# Reading the changes in a minibinder for an MmcQ-like protein

The target is an MmcQ-like protein from Flavobacteriaceae.

Target sequence: MDQGDCLRLSKSGIIVFARSNGVLTFGCSGKATKQAVQPVKKQKKMNIEEFRAYCIQKKGVTEEFPFDEHTLVFKVMGKMFALVALERIPSQANLKCDPEYGITLREEFDGVITPGYHMSKVHWNTLFLENLPPKLVFELIDHSFDLVVAKFTKKLKAEFDVLS

Starting binder: SREYIERKKEEFKEAAEEFYEKVEGKLERRGLAGGKYSKKSEAAYRKFLKDIEKVARNEPIENLEEYFEELYQEYEATILMLLGKAQ

Co-folded model of the target and the binder:
């Protein structure tokens, strides 16, 4: 099956934008900005450790290295919903996504949310973690997790539901 | 119907076999035939074949087509990642 790679951003396609209309200003806490009344830095950058911690606290989740020693995969009841290629820089993770929502995300976060690396471009996105708000990353983890759970067979759902 | 579902099951198995053979051909051209990625690819393929039969036996007929499709997507995701790592 052809994955339909239409347009791929270069390695430098990781772009951090600061919008002039009241949006965040990265790393410029010592500089005067037009939006100086708002604190610009209040959260740790999203990183692999926080991504992992959020995944493993979910019900039924295990982590494995099923492909090689550098590809960390999170599964719920044995079904893959997230993965991190630990060797890739900058830090990035793949998440399953509703196809239409995935397109919207890639358009909104051009160069920071991209079609899934080495995965179905229809069903998976790659997130460049350090360039995304942690709250959005957690929401997208939840989204991926929920999509996978929603597709459980009746037998698997019954097993999942009885976990504490 | 049962006849329809059996036909769909065989269609997914045929698609999986074709995909498996394409991937093994790519691994051979990369000089990786019989290596760890080839073994993992075969294991994933055999797991798919086992799972689709198990689901066909144990799940309600009205849900089977969706479940076959999900099993295939899971297999596809696994194999695409393996092929990407096999450089």

Every structure and binding outcome here comes from a computer prediction, not a measurement.

## L82W

Honestly, is L82W bad news for binding?

Result: Yes, predicted binding suffers. In helix 3 of the binder, Leu82 rests against the target's Phe67. Tryptophan keeps that contact and reaches Pro66, while binder Gln73 gains a hydrogen bond to target Lys96. But the binder loses Lys40's hydrogen bond to Pro66, Glu74's salt bridge to Lys79 and Thr78's contact with Phe67. The larger ring may unsettle its neighbours, and the starting design remains the parent.

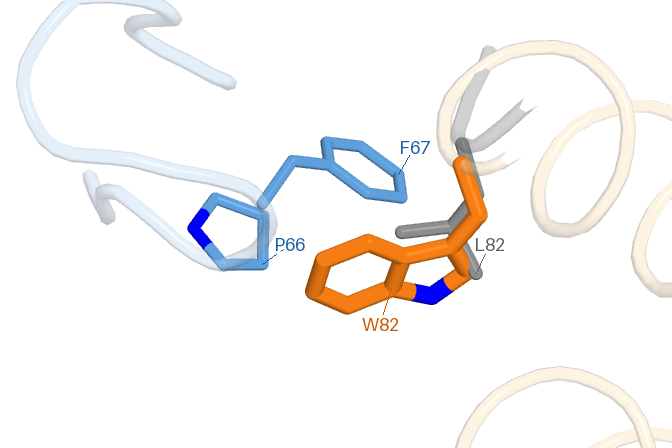
L82W beside target Pro66 and Phe67, with the old side chain gray, the new one orange and target residues blue. Only one of the repeated predictions is pictured each time, with dashes for its possible hydrogen bonds; the discussion ignores those that don't recur across predictions.

## Q73F/E76D

Does Q73F/E76D do anything to binding at all?

Result: Yes, it sharply weakens predicted binding. In helix 3, Gln73 lies against the target's His123, and Glu76 has no steady partner. The candidate binds in a different pose, with Phe73 on target His118 and Met119 and Asp76 grazing His118. Either change could be responsible.

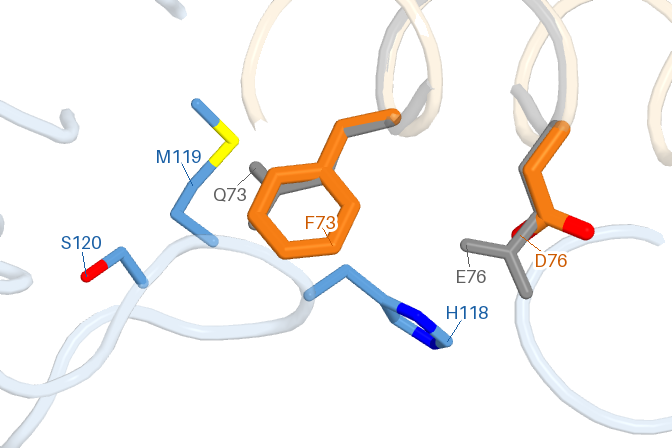
Q73F/E76D near target His118, Met119 and Ser120, with the old binder laid onto the new pose.

## V55N/E59W/T78H

Does the V55N/E59W/T78H candidate hold the target more tightly?

Result: Seemingly not; its modelled grip loosens greatly. In the parent, Val55 in helix 2 brushes target Thr153, loop residue Glu59 hydrogen-bonds to Thr153 and the Lys154 backbone, and Thr78 in helix 3 meets Phe67. The candidate has no reliable pose, so the damage cannot be traced to one site.

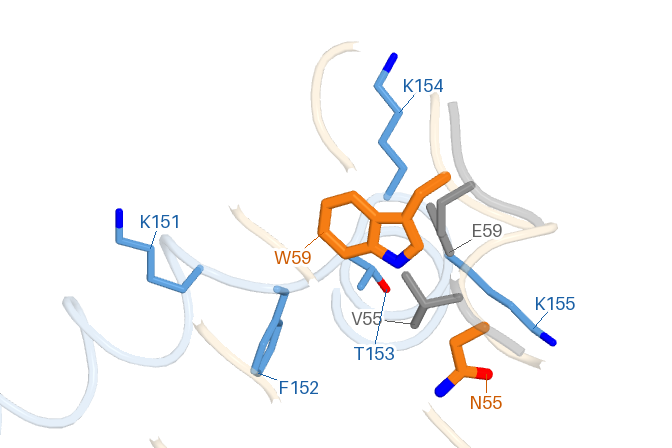
E59W and V55N overlaid on the parent's pose, near target residues Lys151 to Lys155.

## E59W/Y72F

Is E59W/Y72F bad news for binding?

Result: Yes, predicted binding suffers badly, and no convincing complex forms. Binder Tyr72 in helix 3 has no steady target contact, so suspicion falls on replacing Glu59 with a bulky, uncharged ring, though this pair cannot prove it.

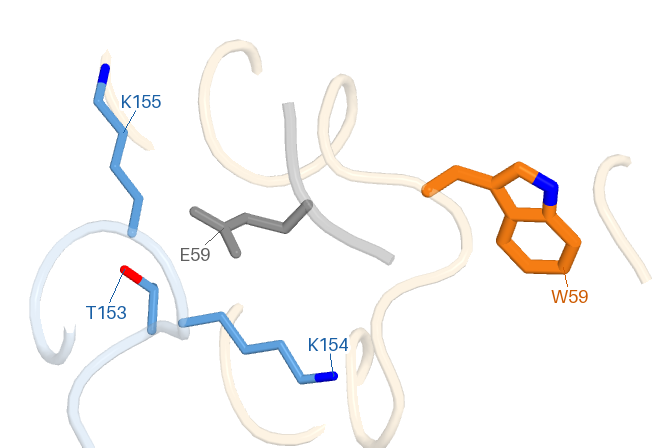
E59W overlaid on the parent's pose, beside target Thr153, Lys154 and Lys155.

## A77T

Does A77T affect binding at all?

Result: Yes, it greatly weakens computed binding, leaving the pose uncertain. Ala77 in helix 3 sits just within reach of the target's Met80, His118, Met119 and Trp124. Such an enclosed spot probably has little room for threonine's branched side chain, which also suits helices less well.

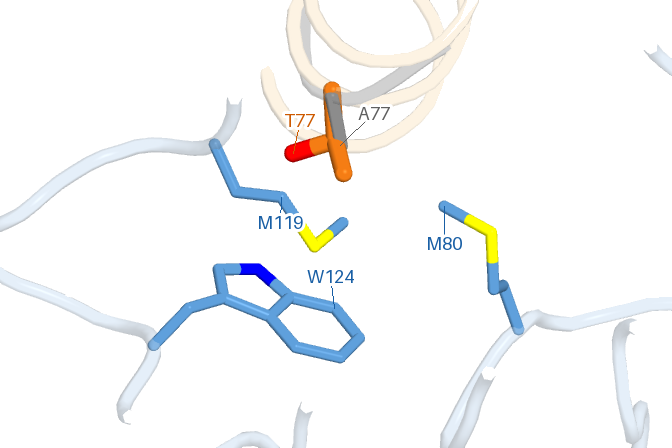
A77T overlaid on the parent's pose, among target Met80, Met119 and Trp124.

## E59Q

Does the E59Q candidate hold on more tightly?

Result: Apparently not; its predicted grip is far looser, with no dependable pose. Glutamine nearly matches the shape of binder Glu59 but lacks its charge and swaps a hydrogen-bond acceptor for a donor. This suggests that the target loop at Thr153, flanked by lysines, favors a carboxylate, which would also fit both E59W candidates.

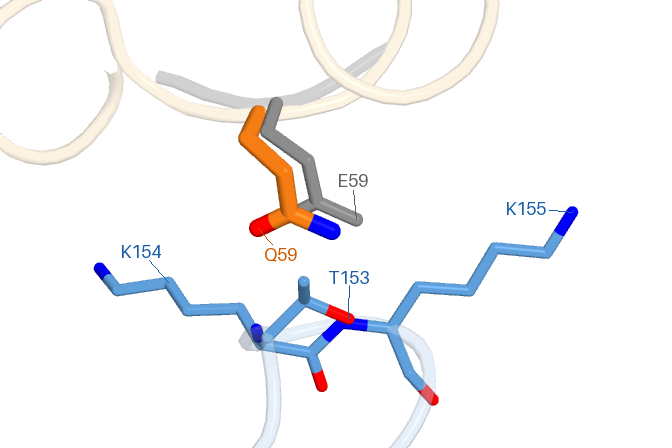
E59Q overlaid on the parent's pose, next to target Thr153, Lys154 and Lys155.

## K40W/A77I/K85I

Frankly, does K40W/A77I/K85I hurt binding?

Result: Yes, predicted binding falls steeply, and the binder finds no clear placement. In the parent, Lys40 in helix 2 hydrogen-bonds to the target's Pro66 backbone, while Lys85 in helix 3 hydrogen-bonds to Thr71 and forms a salt bridge with Glu87. The candidate removes both charges and enlarges Ala77, so any of the three could be responsible.

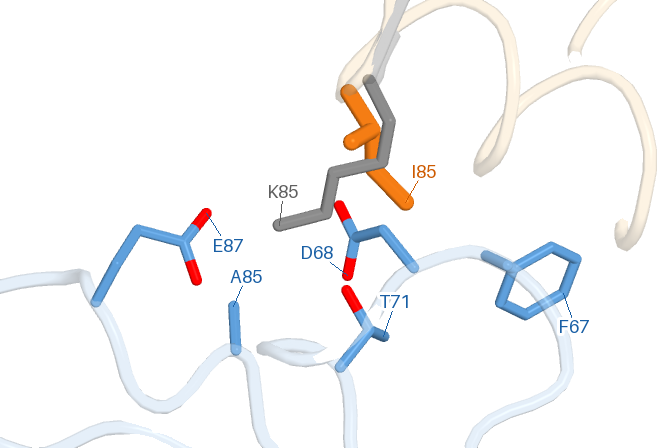
K85I overlaid on the parent's pose, near target Phe67, Asp68, Thr71 and Glu87.

## Y67W

Does Y67W do anything to binding?

Result: Yes, it weakens modelled binding severely. Binder Tyr67 in helix 3 leans on target Thr153, whereas the tryptophan candidate yields no trustworthy pose. Being aromatic is apparently not enough: the ring's size or its hydroxyl may matter.

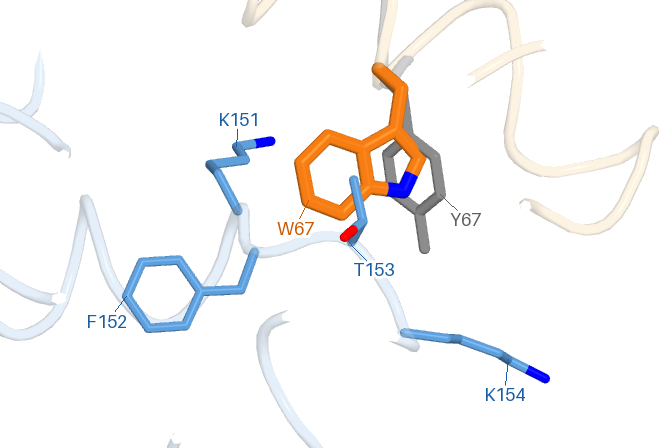
Y67W overlaid on the parent's pose, near target residues Lys151 to Lys154.

## S41A

Does the S41A candidate grip the target more tightly?

Result: Seemingly yes, according to the prediction. Neither serine nor alanine at this helix 2 position steadily touches the target. Elsewhere, binder Glu74 trades its salt bridge with target Lys79 for contact with Met80 and a hydrogen bond to that residue's backbone. Alanine may steady the helix, but the contacts give no direct explanation. This candidate becomes the parent.

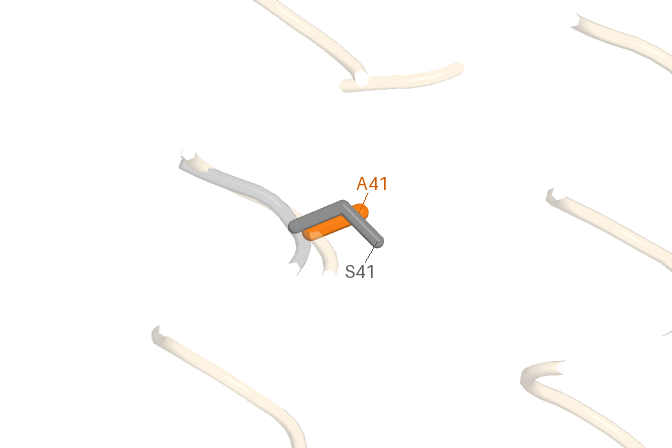
S41A, with no target residue close enough to be drawn.

## F19L/N58D/Q73I

Is F19L/N58D/Q73I bad news for binding?

Result: No, good news: predicted binding rises. Position 19 in helix 1 has no steady target contact before or after. In helix 2, Asp58 forms a salt bridge with target Lys155 where asparagine had no partner. Ile73 stays against target His123 but cannot keep glutamine's hydrogen bond to it.

Binder Ala77 and Glu66 also settle against target Trp124 and Lys151, respectively, while Glu59 loses its hydrogen bond to Thr153. Charge pairing and snugger packing may both help, though no change is tested alone. All three carry forward into the new parent.

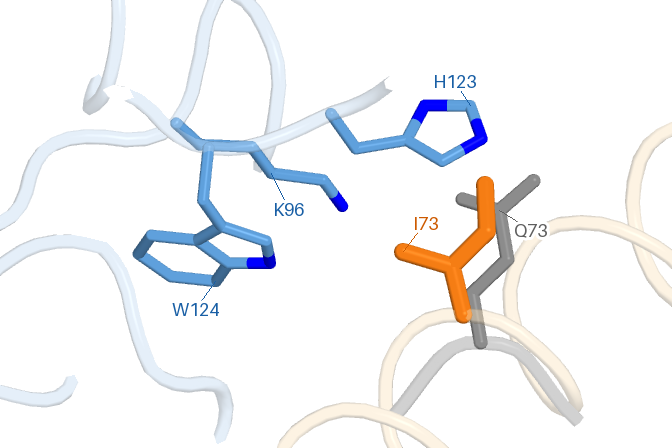
Q73I near target Lys96, His123 and Trp124.

## G84P

Does G84P make any difference to binding?

Result: Yes, it weakens predicted binding markedly. Near the end of helix 3, the Gly84 backbone hydrogen-bonds to target His118, which proline only skims. Binder Met81 also loses its backbone hydrogen bond to His118, and Lys85 loses its contact with Asp68 and hydrogen bond to Thr71. Proline is rigid and has no backbone NH, so it probably distorts this whole turn.

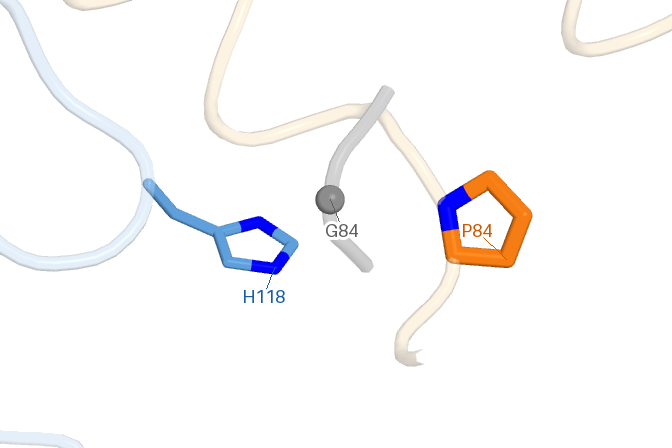
G84P beside target His118.

## Y37M/V55W/A77K

Does the Y37M/V55W/A77K candidate hold on more tightly?

Result: Seemingly not; its computed grip is much weaker, and no pose stands out. The parent's Tyr37 and Val55, both in helix 2, only lightly touch the target, at Phe67 and Asp68 and at Thr153, respectively. Ala77 nestles against target Trp124. A long, charged lysine there is a plausible culprit given A77T, but the other changes may contribute.

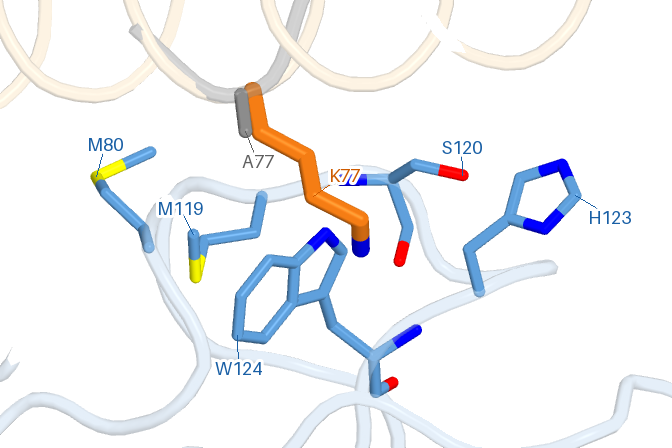
A77K overlaid on the parent's pose, among target Met80, Met119, His123 and Trp124.

## E74P/A77K/T78V

Honestly, does binding suffer with E74P/A77K/T78V?

Result: Yes, predicted binding drops drastically, without a credible pose. These helix 3 changes remove Glu74's side-chain bond to the target's Met80 backbone, put lysine in the tight spot by Trp124, and take the hydroxyl from Thr78 beside Phe67. Proline may also kink the helix. Their effects cannot be separated.

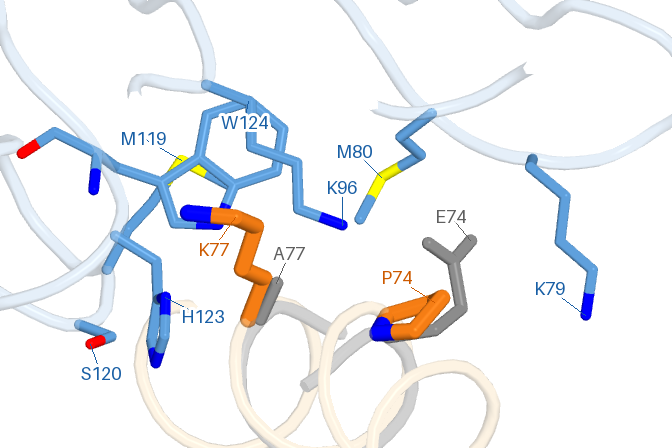
E74P and A77K overlaid on the parent's pose, near target Lys79, Met80, Met119 and Trp124.

## K54E/E66S

Does K54E/E66S do anything to binding at all?

Result: Yes, it strengthens predicted binding. Lys54 in helix 2 places a positive charge close to target Lys155; glutamate removes that like-charge pairing, though it makes only faint contact. In helix 3, Ser66 replaces glutamate's salt bridge and packing against target Lys151 with a hydrogen bond. Binder Glu59 also gains a hydrogen bond to the Lys155 backbone. Reduced repulsion is a reasonable guess, but neither change is isolated. The candidate becomes the parent.

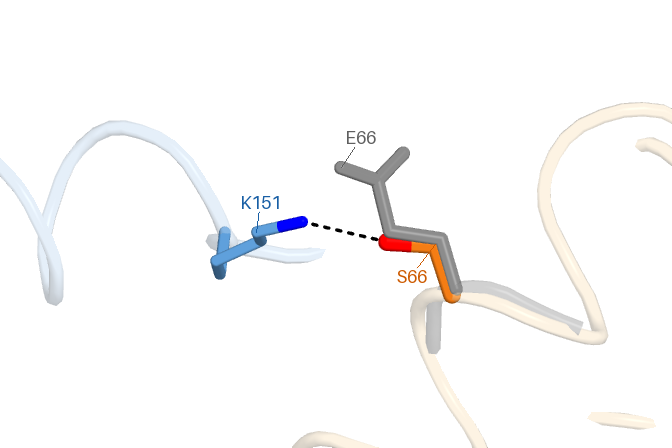
E66S beside target Lys151.

## K40A/E70K/E74Q

Does the K40A/E70K/E74Q candidate cling more tightly?

Result: Apparently not; its modelled grip slackens dramatically, and its placement is unresolved. Alanine cannot make Lys40's hydrogen bond to target Pro66. In helix 3, Glu70 forms a salt bridge with target Lys96 and touches Lys151, so lysine there would probably be repelled. Gln74 removes another negative charge, beside target Lys79. Each could contribute, and the parent stays.

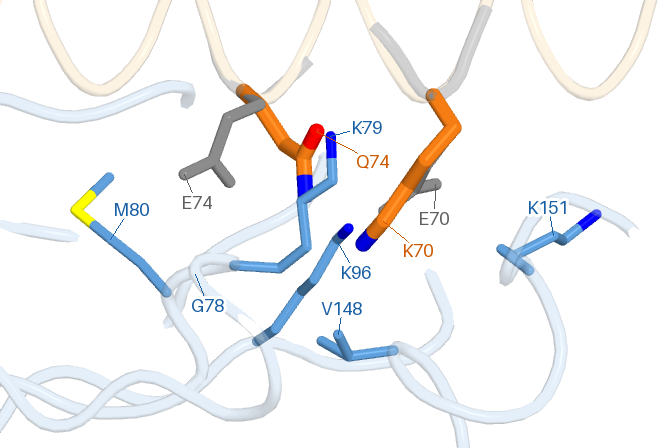
E70K and E74Q overlaid on the parent's pose, near target Lys79, Met80, Lys96 and Lys151.

## What this target wants

The best design carries F19L/S41A/K54E/N58D/E66S/Q73I and is predicted to bind far better than the start, with a confidently modelled interface.

Final binder: SREYIERKKEEFKEAAEELYEKVEGKLERRGLAGGKYSKKAEAAYRKFLKDIEEVARDEPIENLESYFEELYIEYEATILMLLGKAQ

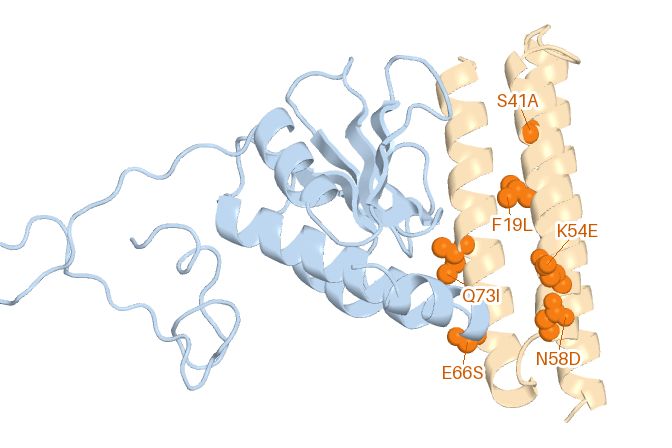
The final complex, with the target pale blue, the binder pale orange and side chains that differ from the start as orange spheres.

Binder helix 3 carries most of the interface. The predictions favor a small Ala77 against target Trp124, surrounded by nonpolar contacts: Ile73 on His123, Leu80 on Met119, and Met81 on Phe67, Leu83, His118 and Met119. Thr78 and Leu82 also cover Phe67, while Tyr67 meets Thr153.

Near the target's lysines, the predictions favor acidic or small polar binder residues: Glu59 by Lys154 and Lys155, Ser66 by Lys151, Glu70 by Lys96 and Glu74 by Lys79. Glu54 and Asp58 fit this theme, although neither is a firm contact in the final model. The binder keeps its own lysines at 40, bonding to the Pro66 backbone, and 85, pairing with Glu87.

The single changes argue most clearly against enlarging Ala77, neutralizing Glu59, placing tryptophan at 67 or 82, and putting proline at 84. Combined changes hint, less firmly, that positive charge facing the target's lysines is also best avoided.